# Side-chain swaps in a minibinder against a bacterial glyoxalase-family protein

The target is a bacterial glyoxalase/bleomycin resistance protein/dioxygenase: MSIESASLTVVTNHLPQTRLFYEAHFGAYSVFDCAWYVVLRFKSSSGQEICLIEPQSGMNVFAGGAFLNLQVKDVDQLHARLSAAGLSPVVPLEDHPWGDRGFGVLDPAGLIVYCYQSIAPAAEFQKYFIINP

The starting binder has 67 residues: MKLRKISREDLPDNIFEVLASMRQILRESGTSLYLLEMYEDDDGDLHFVFEDSEGERSTEVAKMPKR

Folding the sequences together gives this model.
């Protein structure tokens, strides 16, 4: 058996604001909406998704300890656009020795969204990469 | 068969069966779905009335586990 797809569901008290955040800033659109559970799809060839749910009985509200990685075509353009829209990064835009140029913003549910482009890693970091075909 | 209109508050505490059914309906539809109404029938199964992006309505039945 192989995994056919993967997505994250974020339990949040801020579902409408979080939905708008992804729709307004990342071009996401809803493919399922029952008001308390929403599936958002990013415009991409693979149709990647993030899901949002209001707390149900037995669920804890998301409290951090995770971040979402979004690989983008032009991280500098995205950073400029989000800054112009009034978003302040919680992780500043920088080249990183592990092989990306990226920045992080906070969504309304408290999830860090790390936006990046790949770059060559610094030489001292290349030994840590594992090829997994 | 009688259908009783229900809301979120009428759903079982273990919501994962409902979510699994909703996700399967979404996968099989091939389109965006907006939930308009939910009903429960005499067998305890759920009926979802959806509207798609074209405004077309459909009803889908989720078989719920018997206790």

The site spans several target strands and nearby loops. The binder's first strand pairs with the backbone of target Val31 and Asp33, while its first helix covers a largely nonpolar patch that includes target Phe32, Trp36 and Tyr37. A binder loop also reaches toward target Trp36 and Glu54.

All structures and binding outcomes here come from computation, not measurement. Each design is made from and compared with the reference, meaning the best design so far.

## 1. Leu35Lys

Problem: What does Leu35Lys do in the binder's first strand?

Solution: Computed binding goes down. Leucine rests against target Cys34 and shares a backbone hydrogen bond with Asp33, whereas the lysine design cannot be placed reliably. A charged tip may suit this spot poorly, even with an aspartate nearby.

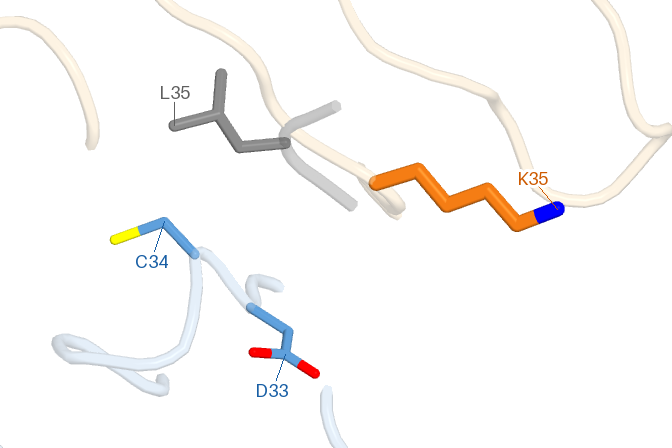
Leu35Lys is overlaid on the earlier pose, with the old side chain gray, the new one orange, and target Asp33 and Cys34 blue. Throughout, dashed lines are the polar contacts of just the one model drawn; some don't hold up in repeat predictions, and the text doesn't count them.

## 2. Tyr34Ile

Problem: How does the neighbouring swap, Tyr34Ile, fare?

Solution: The design is predicted to bind better and becomes the reference. Tyrosine lies against target Asp33, which isoleucine only grazes, so the contacts do not explain the gain. Isoleucine's preference for strands may help.

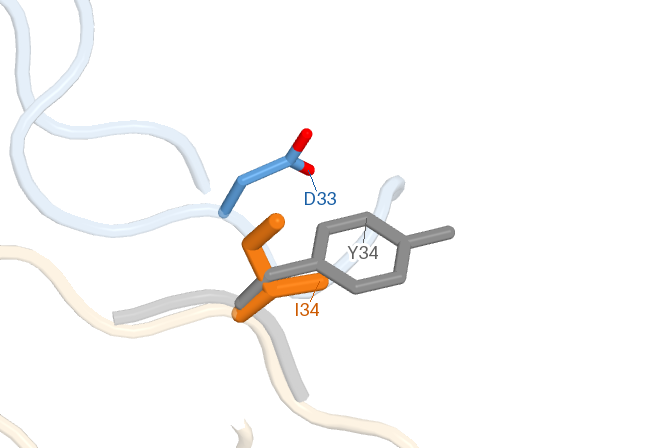
Tyr34Ile is shown beside target Asp33.

## 3. Leu35Thr

Problem: What follows from Leu35Thr in the same strand?

Solution: The modelled interaction gets much weaker, and the binder's position becomes uncertain. Threonine also favors strands, but it is shorter and more polar than leucine and probably cannot replace its contact with target Cys34.

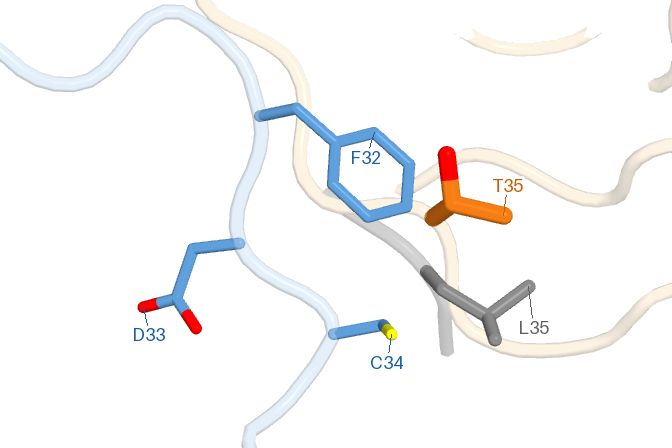
Leu35Thr appears with target Phe32, Asp33 and Cys34.

## 4. Arg8Trp

Problem: What happens with Arg8Trp in the binder's early loop?

Solution: Computed binding drops sharply. Arginine leans on target Trp36, forms a salt bridge with Glu54 and hydrogen-bonds to the Pro55 backbone. No dependable arrangement emerges with tryptophan, whose rigid ring probably cannot supply the same polar reach.

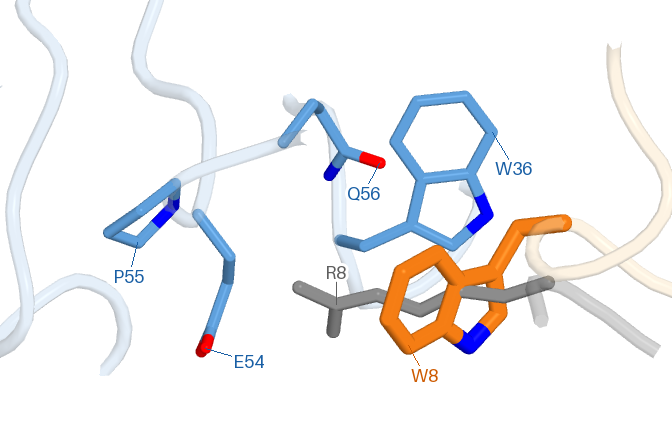
Arg8Trp is drawn among target Trp36, Glu54, Pro55 and Gln56.

## 5. Leu33Val

Problem: Does Leu33Val, in the first strand, change the prediction?

Solution: Yes, this is a far poorer predicted binder, with no clear placement. Leucine pairs with target Val31 and Asp33 through its backbone, which valine could also do, so those bonds leave the loss unexplained.

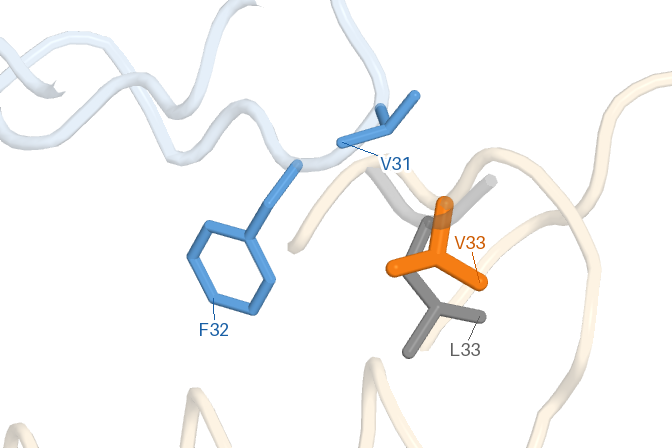
Leu33Val is shown near target Val31 and Phe32.

## 6. Arg23Ala, Leu26Ala and Leu35Phe

Problem: How do the helix swaps Arg23Ala and Leu26Ala combine with Leu35Phe in the strand?

Solution: Computed binding falls steeply, leaving the pose in doubt. In the reference, binder Arg23 hydrogen-bonds to target Tyr37, binder Leu26 covers target Val31 and Phe32, and binder Leu35 meets target Cys34. With all three altered, this design alone cannot assign blame.

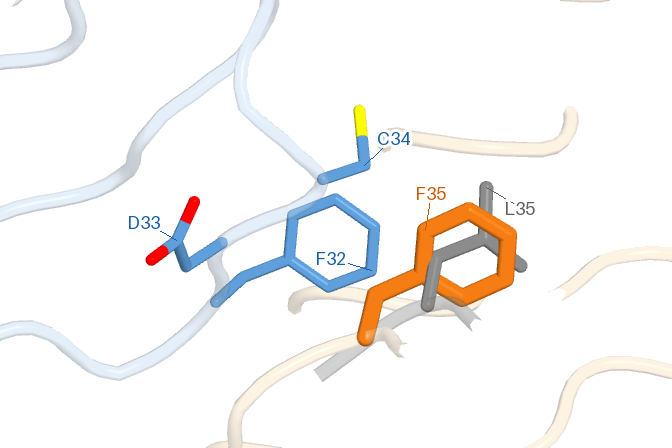
Leu35Phe appears beside target Phe32, Asp33 and Cys34.

## 7. Arg23Glu, Thr31Ile and Ile34Phe

Problem: What comes of Arg23Glu in the helix, Thr31Ile in the next loop and Ile34Phe in the strand?

Solution: The design is predicted to bind much worse and has no trustworthy pose. Binder Thr31 and Ile34 only brush the target, while Arg23 bonds to target Tyr37. The new glutamate might be repelled by target Glu49, though that swap is not tested alone.

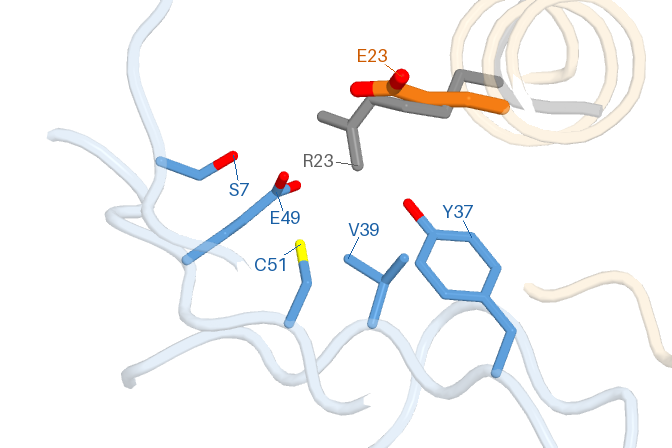
Arg23Glu is overlaid on the earlier pose near target Tyr37, Val39 and Glu49.

## 8. Leu11Met

Problem: What is the effect of Leu11Met in the early loop?

Solution: The modelled interaction gets far weaker. Both side chains lie against target Trp36, so the contacts offer no explanation. The more flexible methionine may cost more to hold in place.

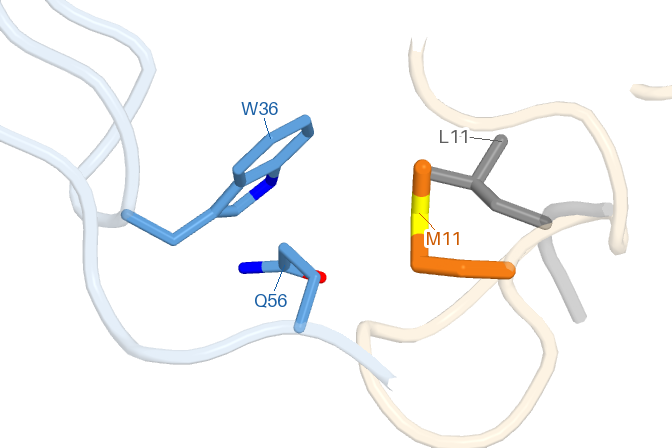
Leu11Met is drawn with target Trp36 and Gln56.

## 9. Arg23Val

Problem: How does the helix swap Arg23Val compare?

Solution: Computed binding stays about level, and the reference is kept. Valine still touches target Tyr37 but loses the hydrogen bond. Other changes may compensate: binder Arg8 gains a hydrogen bond to target Gln56, and binder Arg27 forms a salt bridge with target Glu49, although it also nears the like-charged target Arg41.

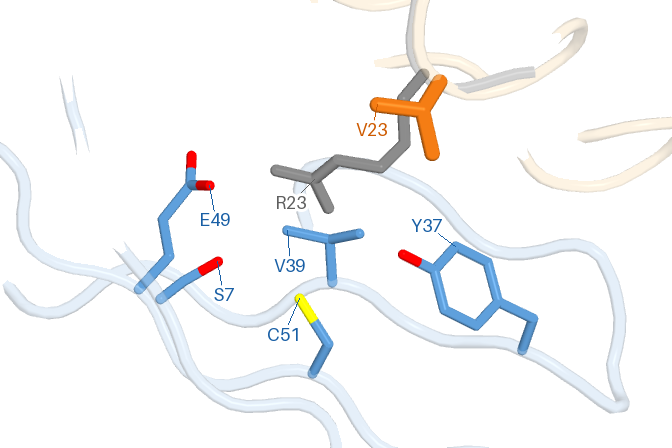
Arg23Val is shown with target Tyr37, Val39 and Glu49.

## 10. Ile15Gln

Problem: What does Ile15Gln do in the helix?

Solution: It makes a much poorer predicted binder. Isoleucine nestles against target Trp36 and Gln56, while the glutamine design finds no convincing fit. A polar amide is probably a poor substitute for hydrocarbon beside that ring.

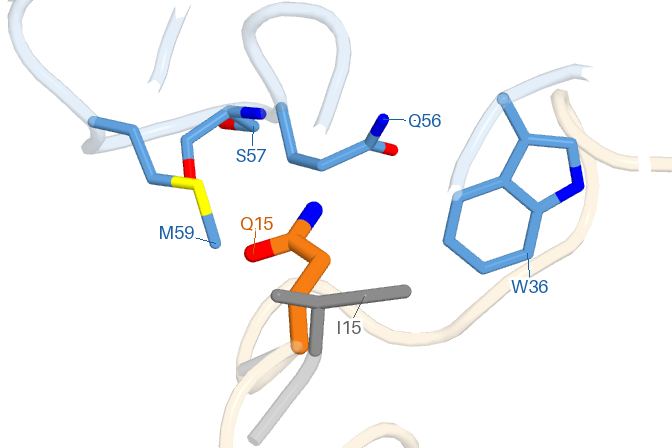
Ile15Gln appears among target Trp36, Gln56, Ser57 and Met59.

## 11. Leu35Phe

Problem: How does Leu35Phe fare alone?

Solution: Computed binding goes far down, and the complex cannot be modelled reliably. Phenylalanine is nonpolar, but its ring may be too bulky for leucine's place against target Cys34. This swap could by itself account for the loss in design 6.

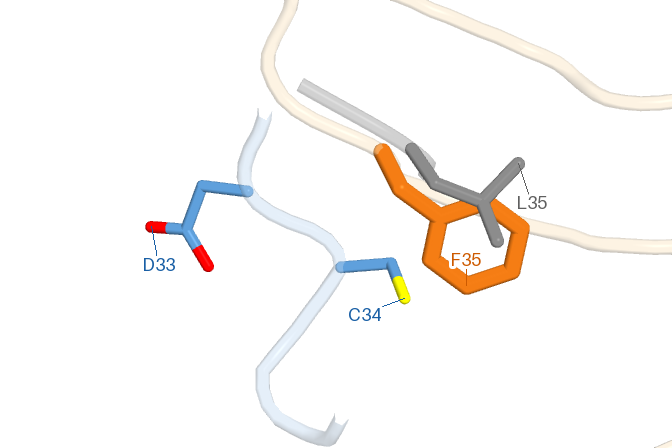
Leu35Phe is drawn next to target Asp33 and Cys34.

## 12. Arg8Tyr, Leu11Met and Arg23Ile

Problem: What if the loop takes Arg8Tyr and Leu11Met while the helix takes Arg23Ile?

Solution: The modelled interaction weakens greatly, with no settled pose. The arginines' polar links to target Glu54, Pro55 and Tyr37 are presumably lost. Leu11Met is already very costly alone, so the other swaps' share is unknown.

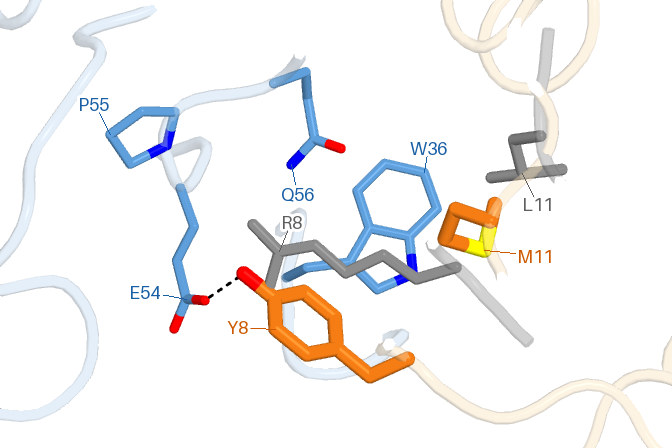
Arg8Tyr and Leu11Met are shown with target Trp36, Glu54, Pro55 and Gln56.

## 13. Arg8Leu, Leu11Asp and Leu19Met

Problem: What results from Arg8Leu and Leu11Asp in the loop, plus Leu19Met in the helix?

Solution: This design is predicted to bind far worse, and its placement is unresolved. All three original residues touch target Trp36, and binder Leu19 also reaches target Tyr37 and Ile53. Disturbing this cluster and adding a negative charge plausibly spoils the packing.

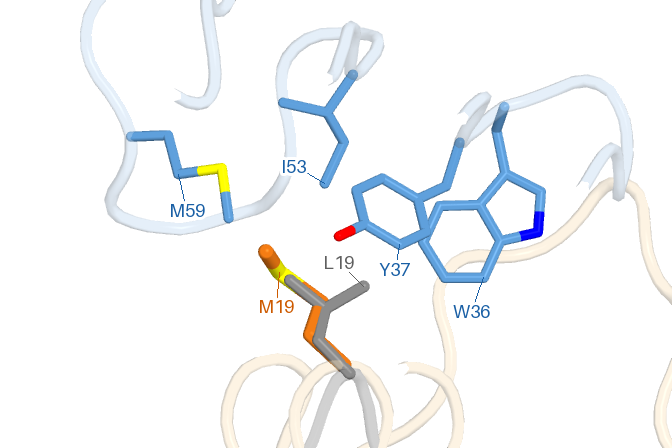
Leu19Met appears with target Trp36, Tyr37, Ile53 and Met59.

## 14. Phe50Leu

Problem: What does Phe50Leu do in the binder's second strand?

Solution: Computed binding goes up, and Leu50 joins Ile34 in the reference. Phenylalanine presses against target Phe32, which leucine only skims here. Less contact does not explain a gain, though a smaller side chain might ease crowding.

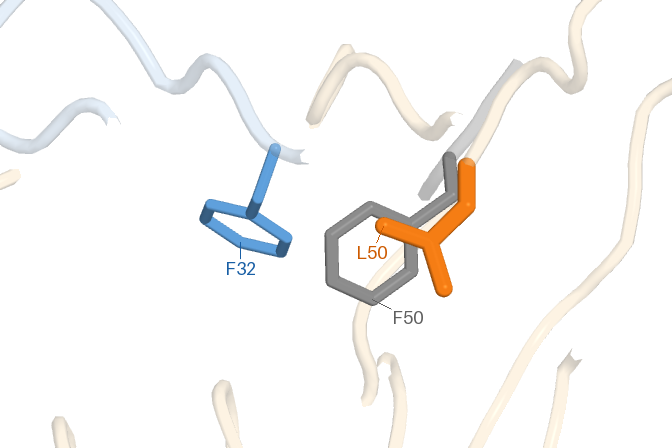
Phe50Leu is shown beside target Phe32.

## 15. Arg8Glu, Phe16Asp and Leu35Phe

Problem: How do Arg8Glu, Phe16Asp and Leu35Phe, spread over loop, helix and strand, fare together?

Solution: They give a far poorer predicted binder with an uncertain pose. Acids replace residues that touch target Trp36 and Met59, respectively, and probably suit those nonpolar partners badly. Leu35Phe, beside target Cys34, is already damaging alone, so the acids' role stays unclear.

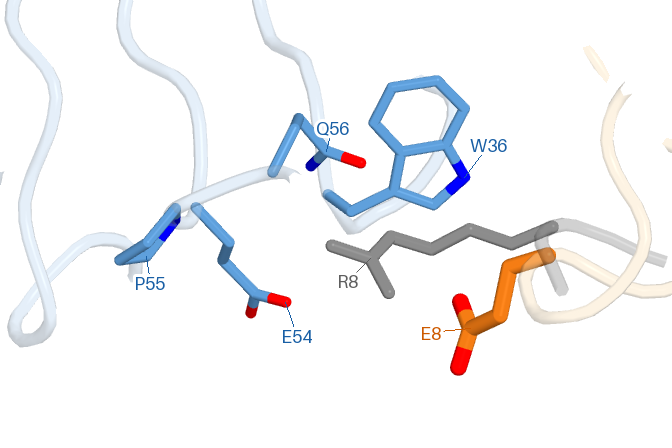
Arg8Glu is overlaid on the earlier pose near target Trp36, Glu54, Pro55 and Gln56.

## 16. Arg8Gln, Leu26Ala and Ile34Thr

Problem: What happens with Arg8Gln in the loop, Leu26Ala in the helix and Ile34Thr in the strand?

Solution: The modelled interaction gets stronger, and all three swaps are kept. Glutamine stays against target Trp36 and hydrogen-bonds to Gln56 instead of the Pro55 backbone. Alanine keeps contact with target Val31 and Phe32 but loses Val39, while threonine, like isoleucine, hardly reaches target Asp33.

Elsewhere, binder Met22 gains packing against target Cys34 and Tyr37, and binder Arg23 against target Tyr37, while binder Ser32 loses contact with target Val31. The helix may settle more closely, but no single swap can take the credit.

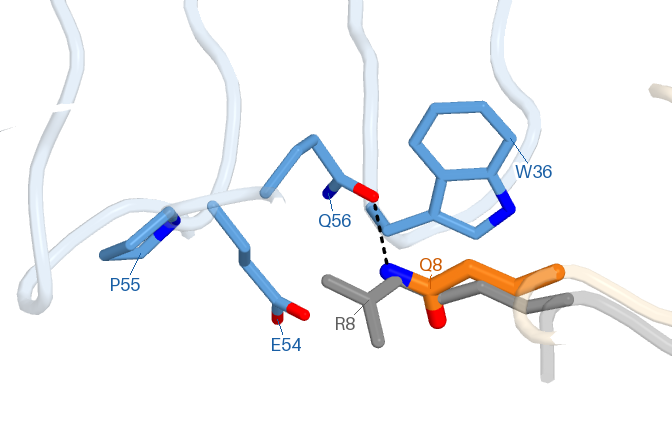
Arg8Gln is drawn among target Trp36, Glu54, Pro55 and Gln56.

## The resulting binder

Design 16 is the best overall and is predicted to bind far better than the start, with a confidently modelled interface. Its net swaps are Arg8Gln, Leu26Ala, Tyr34Thr and Phe50Leu.

Its sequence is: MKLRKISQEDLPDNIFEVLASMRQIARESGTSLTLLEMYEDDDGDLHFVLEDSEGERSTEVAKMPKR

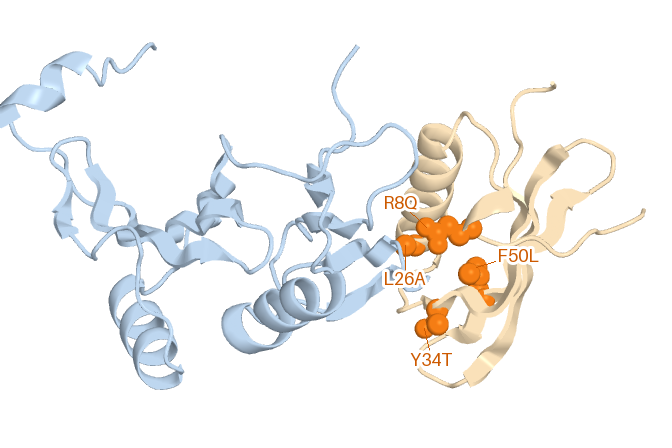
The final complex shows the target in pale blue and the binder in pale orange, with side chains that differ from the start as orange spheres.

## What this target wants

The predictions favor a nonpolar cluster of binder Leu11, Ile15, Leu19 and Met22 around target Trp36, with binder Phe16 against target Met59. Binder position 8 suits a flexible side chain that both packs and hydrogen-bonds, such as glutamine or arginine. At binder position 23, arginine and valine serve about equally against target Tyr37.

They also favor leucine at binder positions 33 and 35, where the strand pairs with target Val31 and Asp33. There is room for smaller residues nearby on the binder: leucine at 50, isoleucine at 34 or, in combination with Gln8, threonine at 34 and alanine at 26.

The binder residues to avoid, by these predictions, are tryptophan at 8, methionine at 11, glutamine at 15, valine at 33, and lysine, threonine or phenylalanine at 35. Added acids appear only in combinations, all with much weaker computed binding. Being nonpolar is not enough at binder positions 11, 33 and 35, where the predictions favor leucine over every alternative tried.